Substitutions in a minibinder against an HD domain-containing protein from Candidatus Bathyarchaeota archaeon

Target sequence: MSEIKLPSRKKCFNLMKKYNVPENILRHSLTVNKFANQLANSLIAKGELINKILVDRASLLHDIGKFKALSKGGFHEEEGYKILKKEGLNEIANIVKKHSLFSVLSENETPVTWEEKIVFYADKRVNEDKIVTLEKRINYLKKRYGKNKKILKRIKAAEPLIYQIEKELFDKINK

Starting binder: MKSYEEMIKDVTEKFNKEGETEEVKNMLKDIFGEESVEDLLFLLRKAKEKGVKVNPLGLIPPLFQ

Predicted complex (target, then binder):
Amino acid sequence: MSEIKLPSRKKCFNLMKKYNVPENILRHSLTVNKFANQLANSLIAKGELINKILVDRASLLHDIGKFKALSKGGFHEEEGYKILKKEGLNEIANIVKKHSLFSVLSENETPVTWEEKIVFYADKRVNEDKIVTLEKRINYLKKRYGKNKKILKRIKAAEPLIYQIEKELFDKINK
Amino acid sequence: MKSYEEMIKDVTEKFNKEGETEEVKNMLKDIFGEESVEDLLFLLRKAKEKGVKVNPLGLIPPLFQ
Repeated sequence: MSEIKLPSRKKCFNLMKKYNVPENILRHSLTVNKFANQLANSLIAKGELINKILVDRASLLHDIGKFKALSKGGFHEEEGYKILKKEGLNEIANIVKKHSLFSVLSENETPVTWEEKIVFYADKRVNEDKIVTLEKRINYLKKRYGKNKKILKRIKAAEPLIYQIEKELFDKINK
Repeated sequence: MKSYEEMIKDVTEKFNKEGETEEVKNMLKDIFGEESVEDLLFLLRKAKEKGVKVNPLGLIPPLFQ
């Protein structure tokens, strides 16, 4: 079985520069990274088996597809997946593919592993470069996209599933 | 009365042609709300900096393809 190696943090920052990640998204990603690492440390302290380096690198790179999606008209998690596969970072690519708001509505894209759930959840707890409640984050998204009834319906459908992930994480952390 | 998709197409075409004007900012505010405008402008400014045209579908999350 071949050993899968993860990029250094320096490599991650170089990749974000290579793929034109704007400054606001970089600041957002750093905040998500800090919170994701705190969540991973808390779960490890409670006995869960978690690849801490994978969480660190995937949270840093989770929005790497944001600029490409803007120009191509695609989904930033799918463009991020493609970028990371091209760069040979398959385990990170799999996490990034599952981090979008609507991933929880899809059997194939819903977060399953602790690493996947941590990155997904941490991203939903960060608005710009600040940690916020899920309620505040979801209300922001409803306002931003609320003129489109189909998008709003999907946000409302995703909402209880996102709270289930929060409950799962904090039930373990608080034991 | 323009649809949500027509409004997004209009603002992206205007931005691609004219850049960050007050009209573009007002159009973004009308579509996405005032609190979203600065976040969107960061992305749009990066596109202008790199000489890349913005695709209308790049401003909305996955909906229908």

All structures and changes in binding described here were computed, and none was confirmed by measurement.

Round 1. Ser36Gly, Leu40Ala and Leu57Glu appeared highly detrimental to predicted binding. In the starting design, which remained the current lead, Ser36 hydrogen-bonded to the target's Tyr140. Both Ser36 and Leu40, on helix 3, rested against target Arg144, while Leu57 lay against target Gly73. The variant could not be placed reliably. Trimming the helix 3 side chains may have removed support, but the new charge at position 57 could also have contributed.

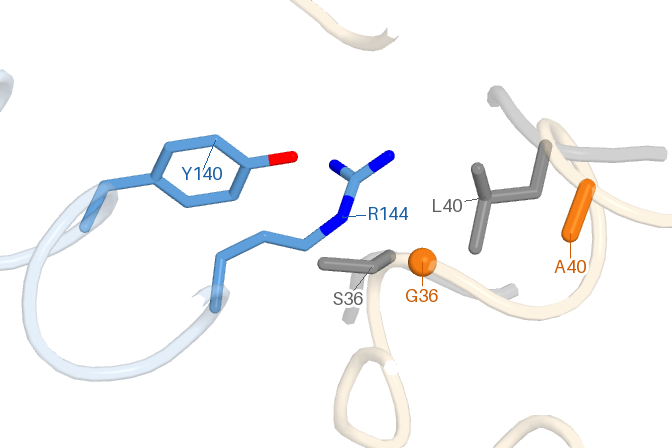
Ser36Gly and Leu40Ala near target Tyr140 and Arg144, with old side chains in gray, new ones in orange and target residues in blue. These views use one predicted model apiece and draw its polar contacts as dashes; the text counts only contacts that most of the models share.

Round 2. For Tyr4Phe, Phe42Ala and Gln65Ser, the prediction was favorable, and this variant became the current lead. Phe4, on helix 1, kept the tyrosine's contacts with target Lys147 and Asn148, suggesting that the hydroxyl was dispensable. Ala42 met target Pro22 where phenylalanine had met Asn24, and the terminal Ser65 gave up glutamine's packing on target Phe75. Nearby, binder Leu43 gained contact with target Ile25. No single substitution could be credited.

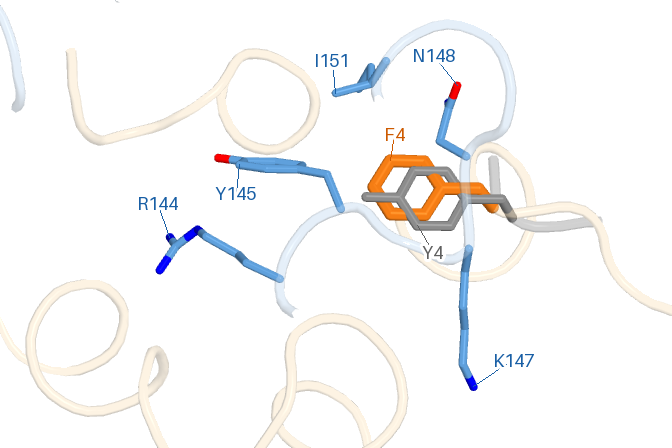
Tyr4Phe beside target Arg144, Tyr145, Lys147, Asn148 and Ile151.

Round 3. Computationally, the binder carrying Phe32Leu, Leu63Ser and Ser65Leu bound less favorably than the current lead. Leu32, on helix 2, still touched target Tyr145 but no longer reached Arg144. In the tail, position 63 moved its backbone hydrogen bond from target Lys66 to His76. Leu65 found a largely hydrophobic patch formed by target Leu101, Phe102, Leu141 and Tyr145, apparently without offsetting the losses, which included binder Ser36's backbone bond to target Arg144.

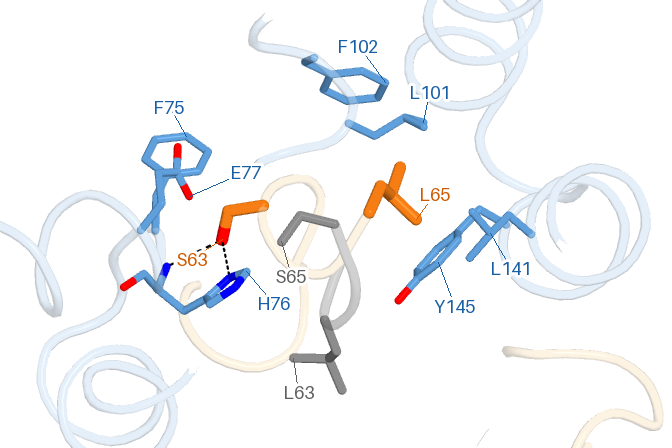
Ser65Leu and Leu63Ser with target Phe75, His76, Leu101, Phe102, Leu141 and Tyr145.

Round 4. Phe4Ser, Leu43Met and Pro61Trp together appeared inconsequential for predicted binding, so the current lead stayed. Ser4 still touched target Lys147 and Asn148. Met43 kept leucine's contacts with target Pro22, Ile25 and Lys66 and exchanged Phe67 for Leu70, as might suit a flexible hydrophobic side chain in a mostly nonpolar site. Trp61, on helix 4, lay against target Phe75, whereas proline had made a backbone hydrogen bond to Tyr145.

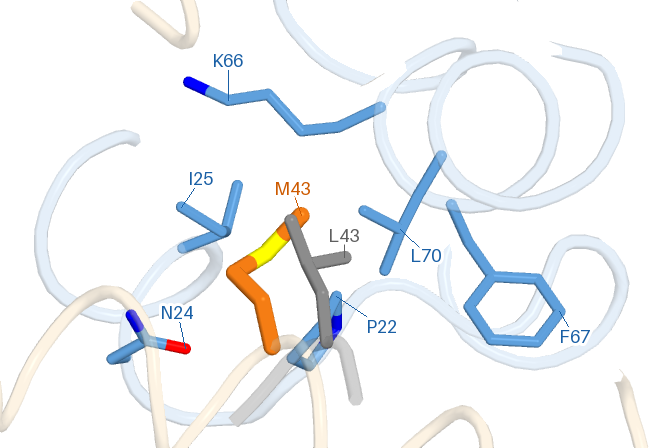
Leu43Met among target Pro22, Ile25, Lys66, Phe67 and Leu70.

Round 5. The predicted effect of Phe4Thr, Glu35Tyr and Asn55Tyr was strongly unfavorable. The binder shifted, and Thr4 had no lasting contact with the target. Tyr55 kept the backbone-to-backbone bond with target Leu70 but lost asparagine's hydrogen bond to the backbone of Lys72. Tyr35 reached target Asn127 and Tyr140, while its neighbor Ser36 came away from Tyr140 and Arg144. Since serine had been tolerated at position 4, losing that ring seemed an insufficient explanation.

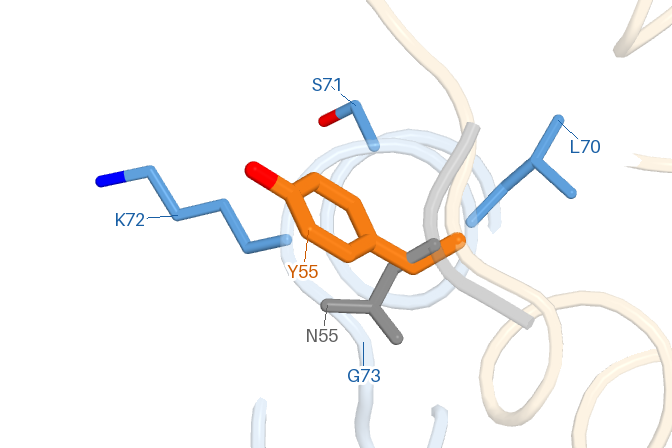
Asn55Tyr along target Leu70, Ser71, Lys72 and Gly73.

Round 6. In the calculations, the binder carrying Asp39Gln, Ala47Trp and Ser65His bound far less favorably than the current lead. Asp39 had formed a salt bridge with target Arg144, which neutral glutamine cannot reproduce. Ala47 had sat against target Phe67, where tryptophan may have been too bulky, and Ser65 had only grazed the region around target His76 and His99. No dependable complex emerged to test these explanations.

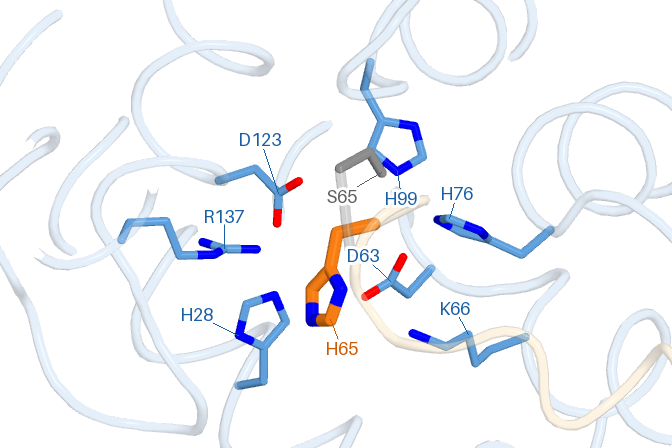
Ser65His near target Asp63, Lys66, His76, His99, Asp123 and Arg137.

Round 7. Leu43Asn and Leu59Phe appeared severely detrimental to predicted binding. Leu43 had nestled among target Pro22, Ile25, Lys66 and Phe67, and Leu59 had rested on target Leu70. The variant had no well-defined placement. A polar amide is a poor match for those largely nonpolar surroundings, which would fit the earlier tolerance of methionine, although crowding by Phe59 was also possible.

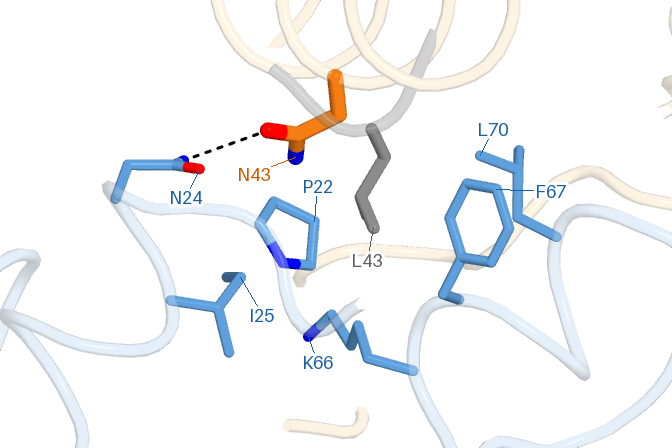
Leu43Asn among target Pro22, Ile25, Lys66, Phe67 and Leu70.

Round 8. Asp39Glu with Leu57Lys gave a favorable prediction, and the pair was carried forward as the current lead. Leu57 had simply touched target Gly73, whereas Lys57 made a backbone-to-backbone hydrogen bond with Gly74, perhaps through a local adjustment of the chain. Binder Phe4 also reached target Tyr145. Glu39 kept its charge, but in this model lay against target Glu128 instead of pairing with Arg144, so its contacts did not explain the gain.

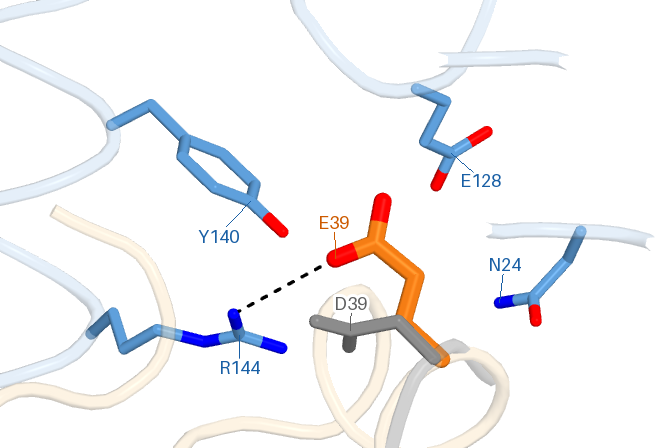
Asp39Glu with target Asn24, Glu128, Tyr140 and Arg144.

Round 9. As modelled, the binder carrying Phe32Trp, Lys46Met and Val52Met bound much less favorably than the current lead. Trp32 kept contact with target Tyr145 and made a backbone hydrogen bond to Tyr140, but lost the packing on Arg144, as did binder Phe64. Met46 added target Pro22 to lysine's contacts with Asn20 and Phe67, while Met52 kept Phe67 and lost Ser71. These modest exchanges did not clearly account for so large a decline.

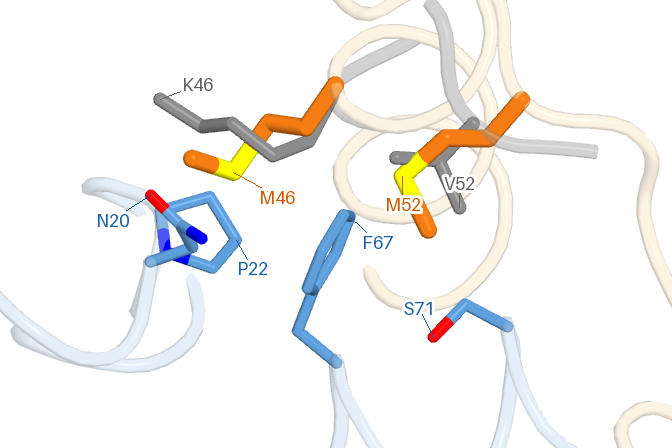
Lys46Met and Val52Met near target Asn20, Pro22, Phe67 and Ser71.

Round 10. Leu43Phe and Pro61Tyr appeared detrimental to predicted binding. Like methionine before it, Phe43 kept target Pro22, Ile25 and Lys66 and traded Phe67 for Leu70. Tyr61 lay against target Phe75, as proline did in the current lead. The losses came elsewhere: binder Phe32 left target Tyr145, Ala42 left Pro22, and Phe64 moved from Arg144 to Phe102 and Tyr145. The two rings may have unsettled neighboring contacts, but their effects were not separated.

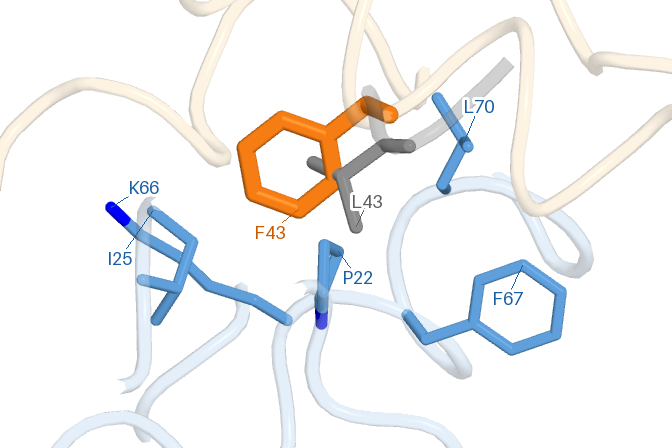
Leu43Phe with target Pro22, Ile25, Lys66, Phe67 and Leu70.

Round 11. For Phe4Leu, Met7Trp and Phe64Gln, the computed outcome was markedly unfavorable. Phe4 had touched target Tyr145, Lys147 and Asn148, and Met7 had touched Lys147. Leu4 only brushed the target, and Trp7 made no consistent contact. Gln64 lay by target Phe75, giving up phenylalanine's packing on Arg144 and backbone bond to Tyr145. The binder seemed to have loosened its hold on this region at both helix 1 and the tail.

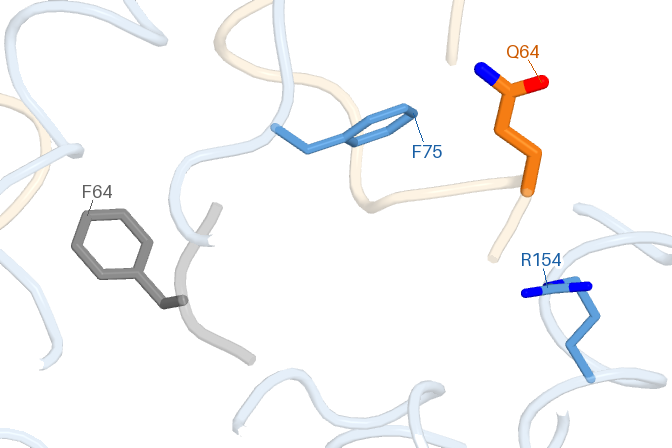
Phe64Gln near target Phe75 and Arg154, with the old binder laid onto the new pose.

Round 12. Computationally, the binder carrying Lys53Leu, Asn55Lys and Leu63Asp bound far less favorably than the current lead. Position 53 hardly touched the target with either side chain. Lys55, like the earlier tyrosine, kept the bond to target Leu70 but lost the one to Lys72's backbone. Leu63 had packed against target Lys66 and His76, with backbone bonds to His76 and Tyr145, whereas aspartate there made no stable contact. Desolvating a charge may have been too costly.

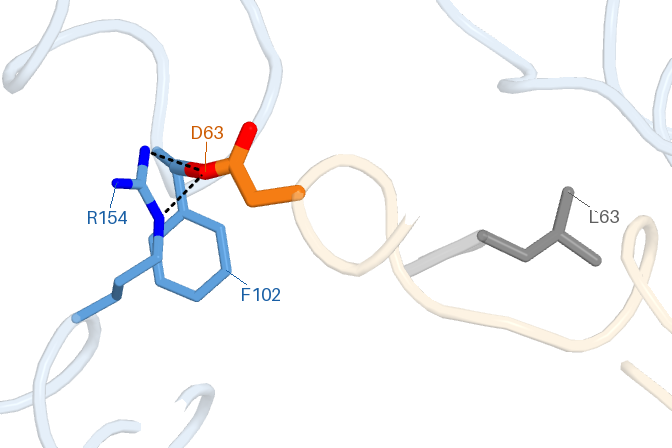
Leu63Asp near target Phe102 and Arg154, with the old binder laid onto the new pose.

Round 13. Lys53Arg and Leu63Arg appeared detrimental to predicted binding. Arg53, like lysine, only skimmed target Ser71, making position 63 the likelier cause. Arg63 lay against target Phe75 and lost leucine's contacts with Lys66, His76 and Tyr145. Binder Phe4 and Pro62 also left Tyr145. Serine, aspartate and arginine at position 63 had now all accompanied declines, suggesting a preference for a hydrophobic side chain.

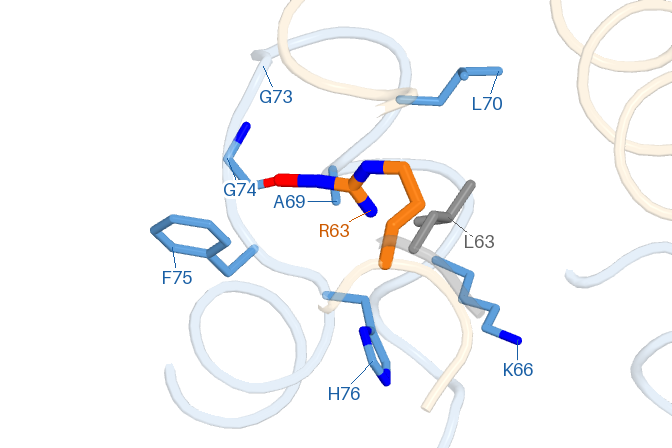
Leu63Arg with target Lys66, Leu70, Gly74, Phe75 and His76.

Round 14. The prediction for Leu43Phe, Pro62Leu and Phe64Leu was favorable, and all three entered the current lead. Phe43 made the same contacts as in round 10, so the opposite outcome probably depended on the accompanying substitutions. Pro62 had rested on target Phe102, Tyr145 and Ile151, but Leu62 packed against Lys66 and bonded to it through the backbone. Leu64 took over the packing on Phe102 and Tyr145, and binder Ile60 gained a backbone bond to Tyr145. Removing proline's constraint may have let the tail settle better.

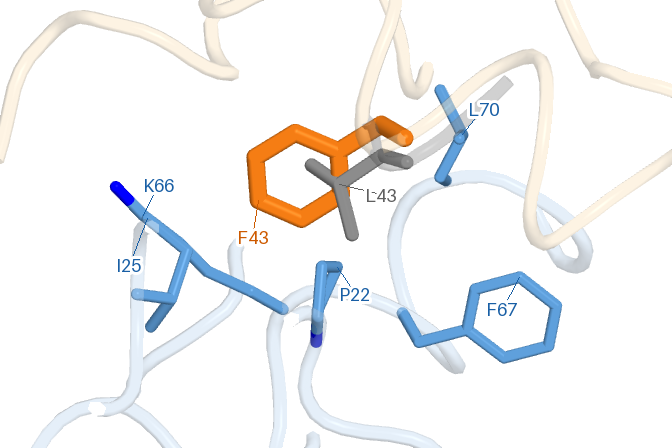
Leu43Phe with target Pro22, Ile25, Lys66, Phe67 and Leu70.

Round 15. In the model, the binder carrying Glu35Gly, Glu39Gly and Leu64Met bound less favorably than the current lead. In that lead, Glu35 rested on target Tyr140, and Glu39 formed a salt bridge with Arg144 despite lying near the like-charged Glu128. The glycines lost these interactions and may also have destabilized helix 3. Met64 kept target Phe102 and Tyr145 and added Ile151, so the glycines were the more plausible cause.

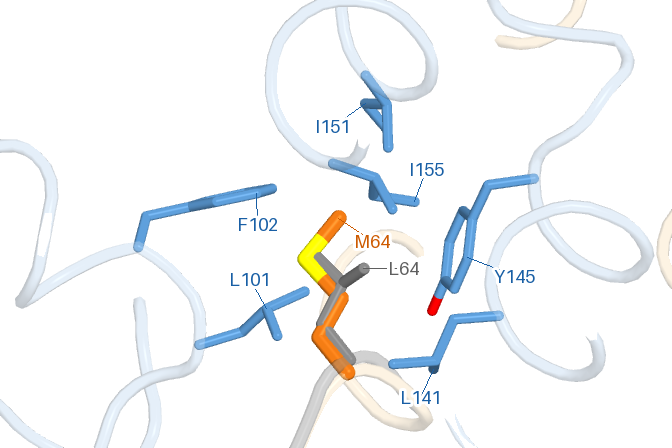
Leu64Met among target Leu101, Phe102, Leu141, Tyr145, Ile151 and Ile155.

Round 16. Lys9Arg, Lys14Leu and Pro61Tyr appeared inconsequential for predicted binding and were not kept. Positions 9 and 14, on helix 1, made no persistent target contact before or after. Tyr61 kept target Phe75 and added Ile151, and binder Leu64 reached Ile151 and Ile155. However, Leu63 lost its packing and backbone bond with target Tyr145, so the gains and losses may have cancelled.

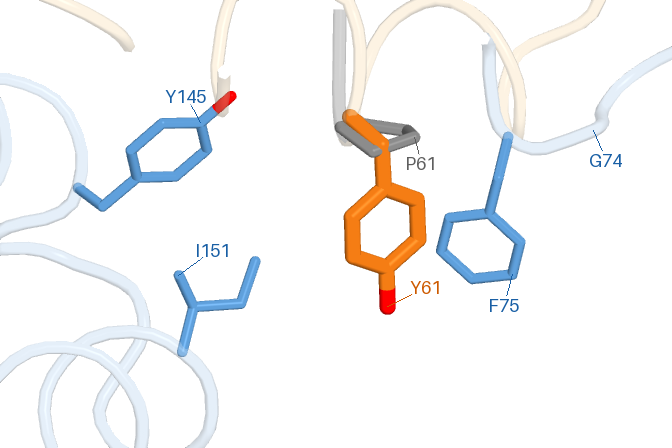
Pro61Tyr with target Gly74, Phe75, Tyr145 and Ile151.

Round 17. The predicted effect of Phe32Ser, Glu39Asn and Gly58Glu was strongly unfavorable. Phe32 had packed against target Tyr145, Glu39 had paired with Arg144, and Gly58 had lain just off target Ala69, Leu70, Gly73 and Gly74. The variant could not be positioned with any certainty. Losing the ring, losing the charge or crowding glycine's space could each have contributed.

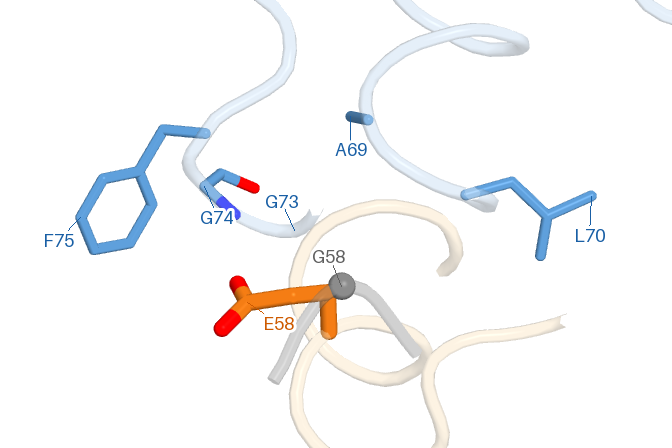
Gly58Glu near target Ala69, Leu70, Gly73, Gly74 and Phe75.

The best design overall came from round 14 and carried Tyr4Phe, Asp39Glu, Phe42Ala, Leu43Phe, Leu57Lys, Pro62Leu, Phe64Leu and Gln65Ser. It was predicted to bind far better than the starting design, with a confidently modelled interface.

Final binder: MKSFEEMIKDVTEKFNKEGETEEVKNMLKDIFGEESVEELLAFLRKAKEKGVKVNPKGLIPLLLS

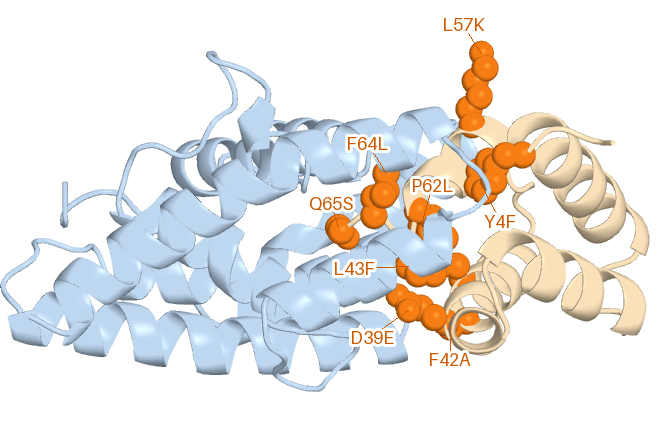
The whole final complex, with the target in pale blue, the binder in pale orange and the side chains that differ from the start as orange spheres.

Because substitutions always came in groups, preferences at single positions remained inferences. On one side of the site, the predictions favored a hydrophobic residue at binder position 43, against target Pro22, Ile25, Lys66 and Leu70. They also favored keeping the small Ala47 against target Phe67, Leu59 against Leu70, and Asn55 for its hydrogen bond to the backbone of Lys72.

On the other side, target Arg144 and Tyr145 were central. The predictions favored an acidic residue at binder position 39 and Ser36 near Arg144, with Phe32 against Tyr145. Phe4 served the adjoining target Lys147 and Asn148, although serine was tolerated there in one combination. The favored tail had leucines at positions 62 to 64, packing against target Lys66, Phe102, Arg144 and Tyr145 while the backbone supplied hydrogen bonds.

The predictions argued against polar or charged residues at binder positions 63 and 64, a polar residue at 43, loss of the charge at 39, glycines in helix 3, and replacement of Phe32 or Asn55. Aromatic rings at position 61 brought no predicted gain, and added hydrophobic contacts did not reliably help when existing ones with target Arg144 and Tyr145 were lost.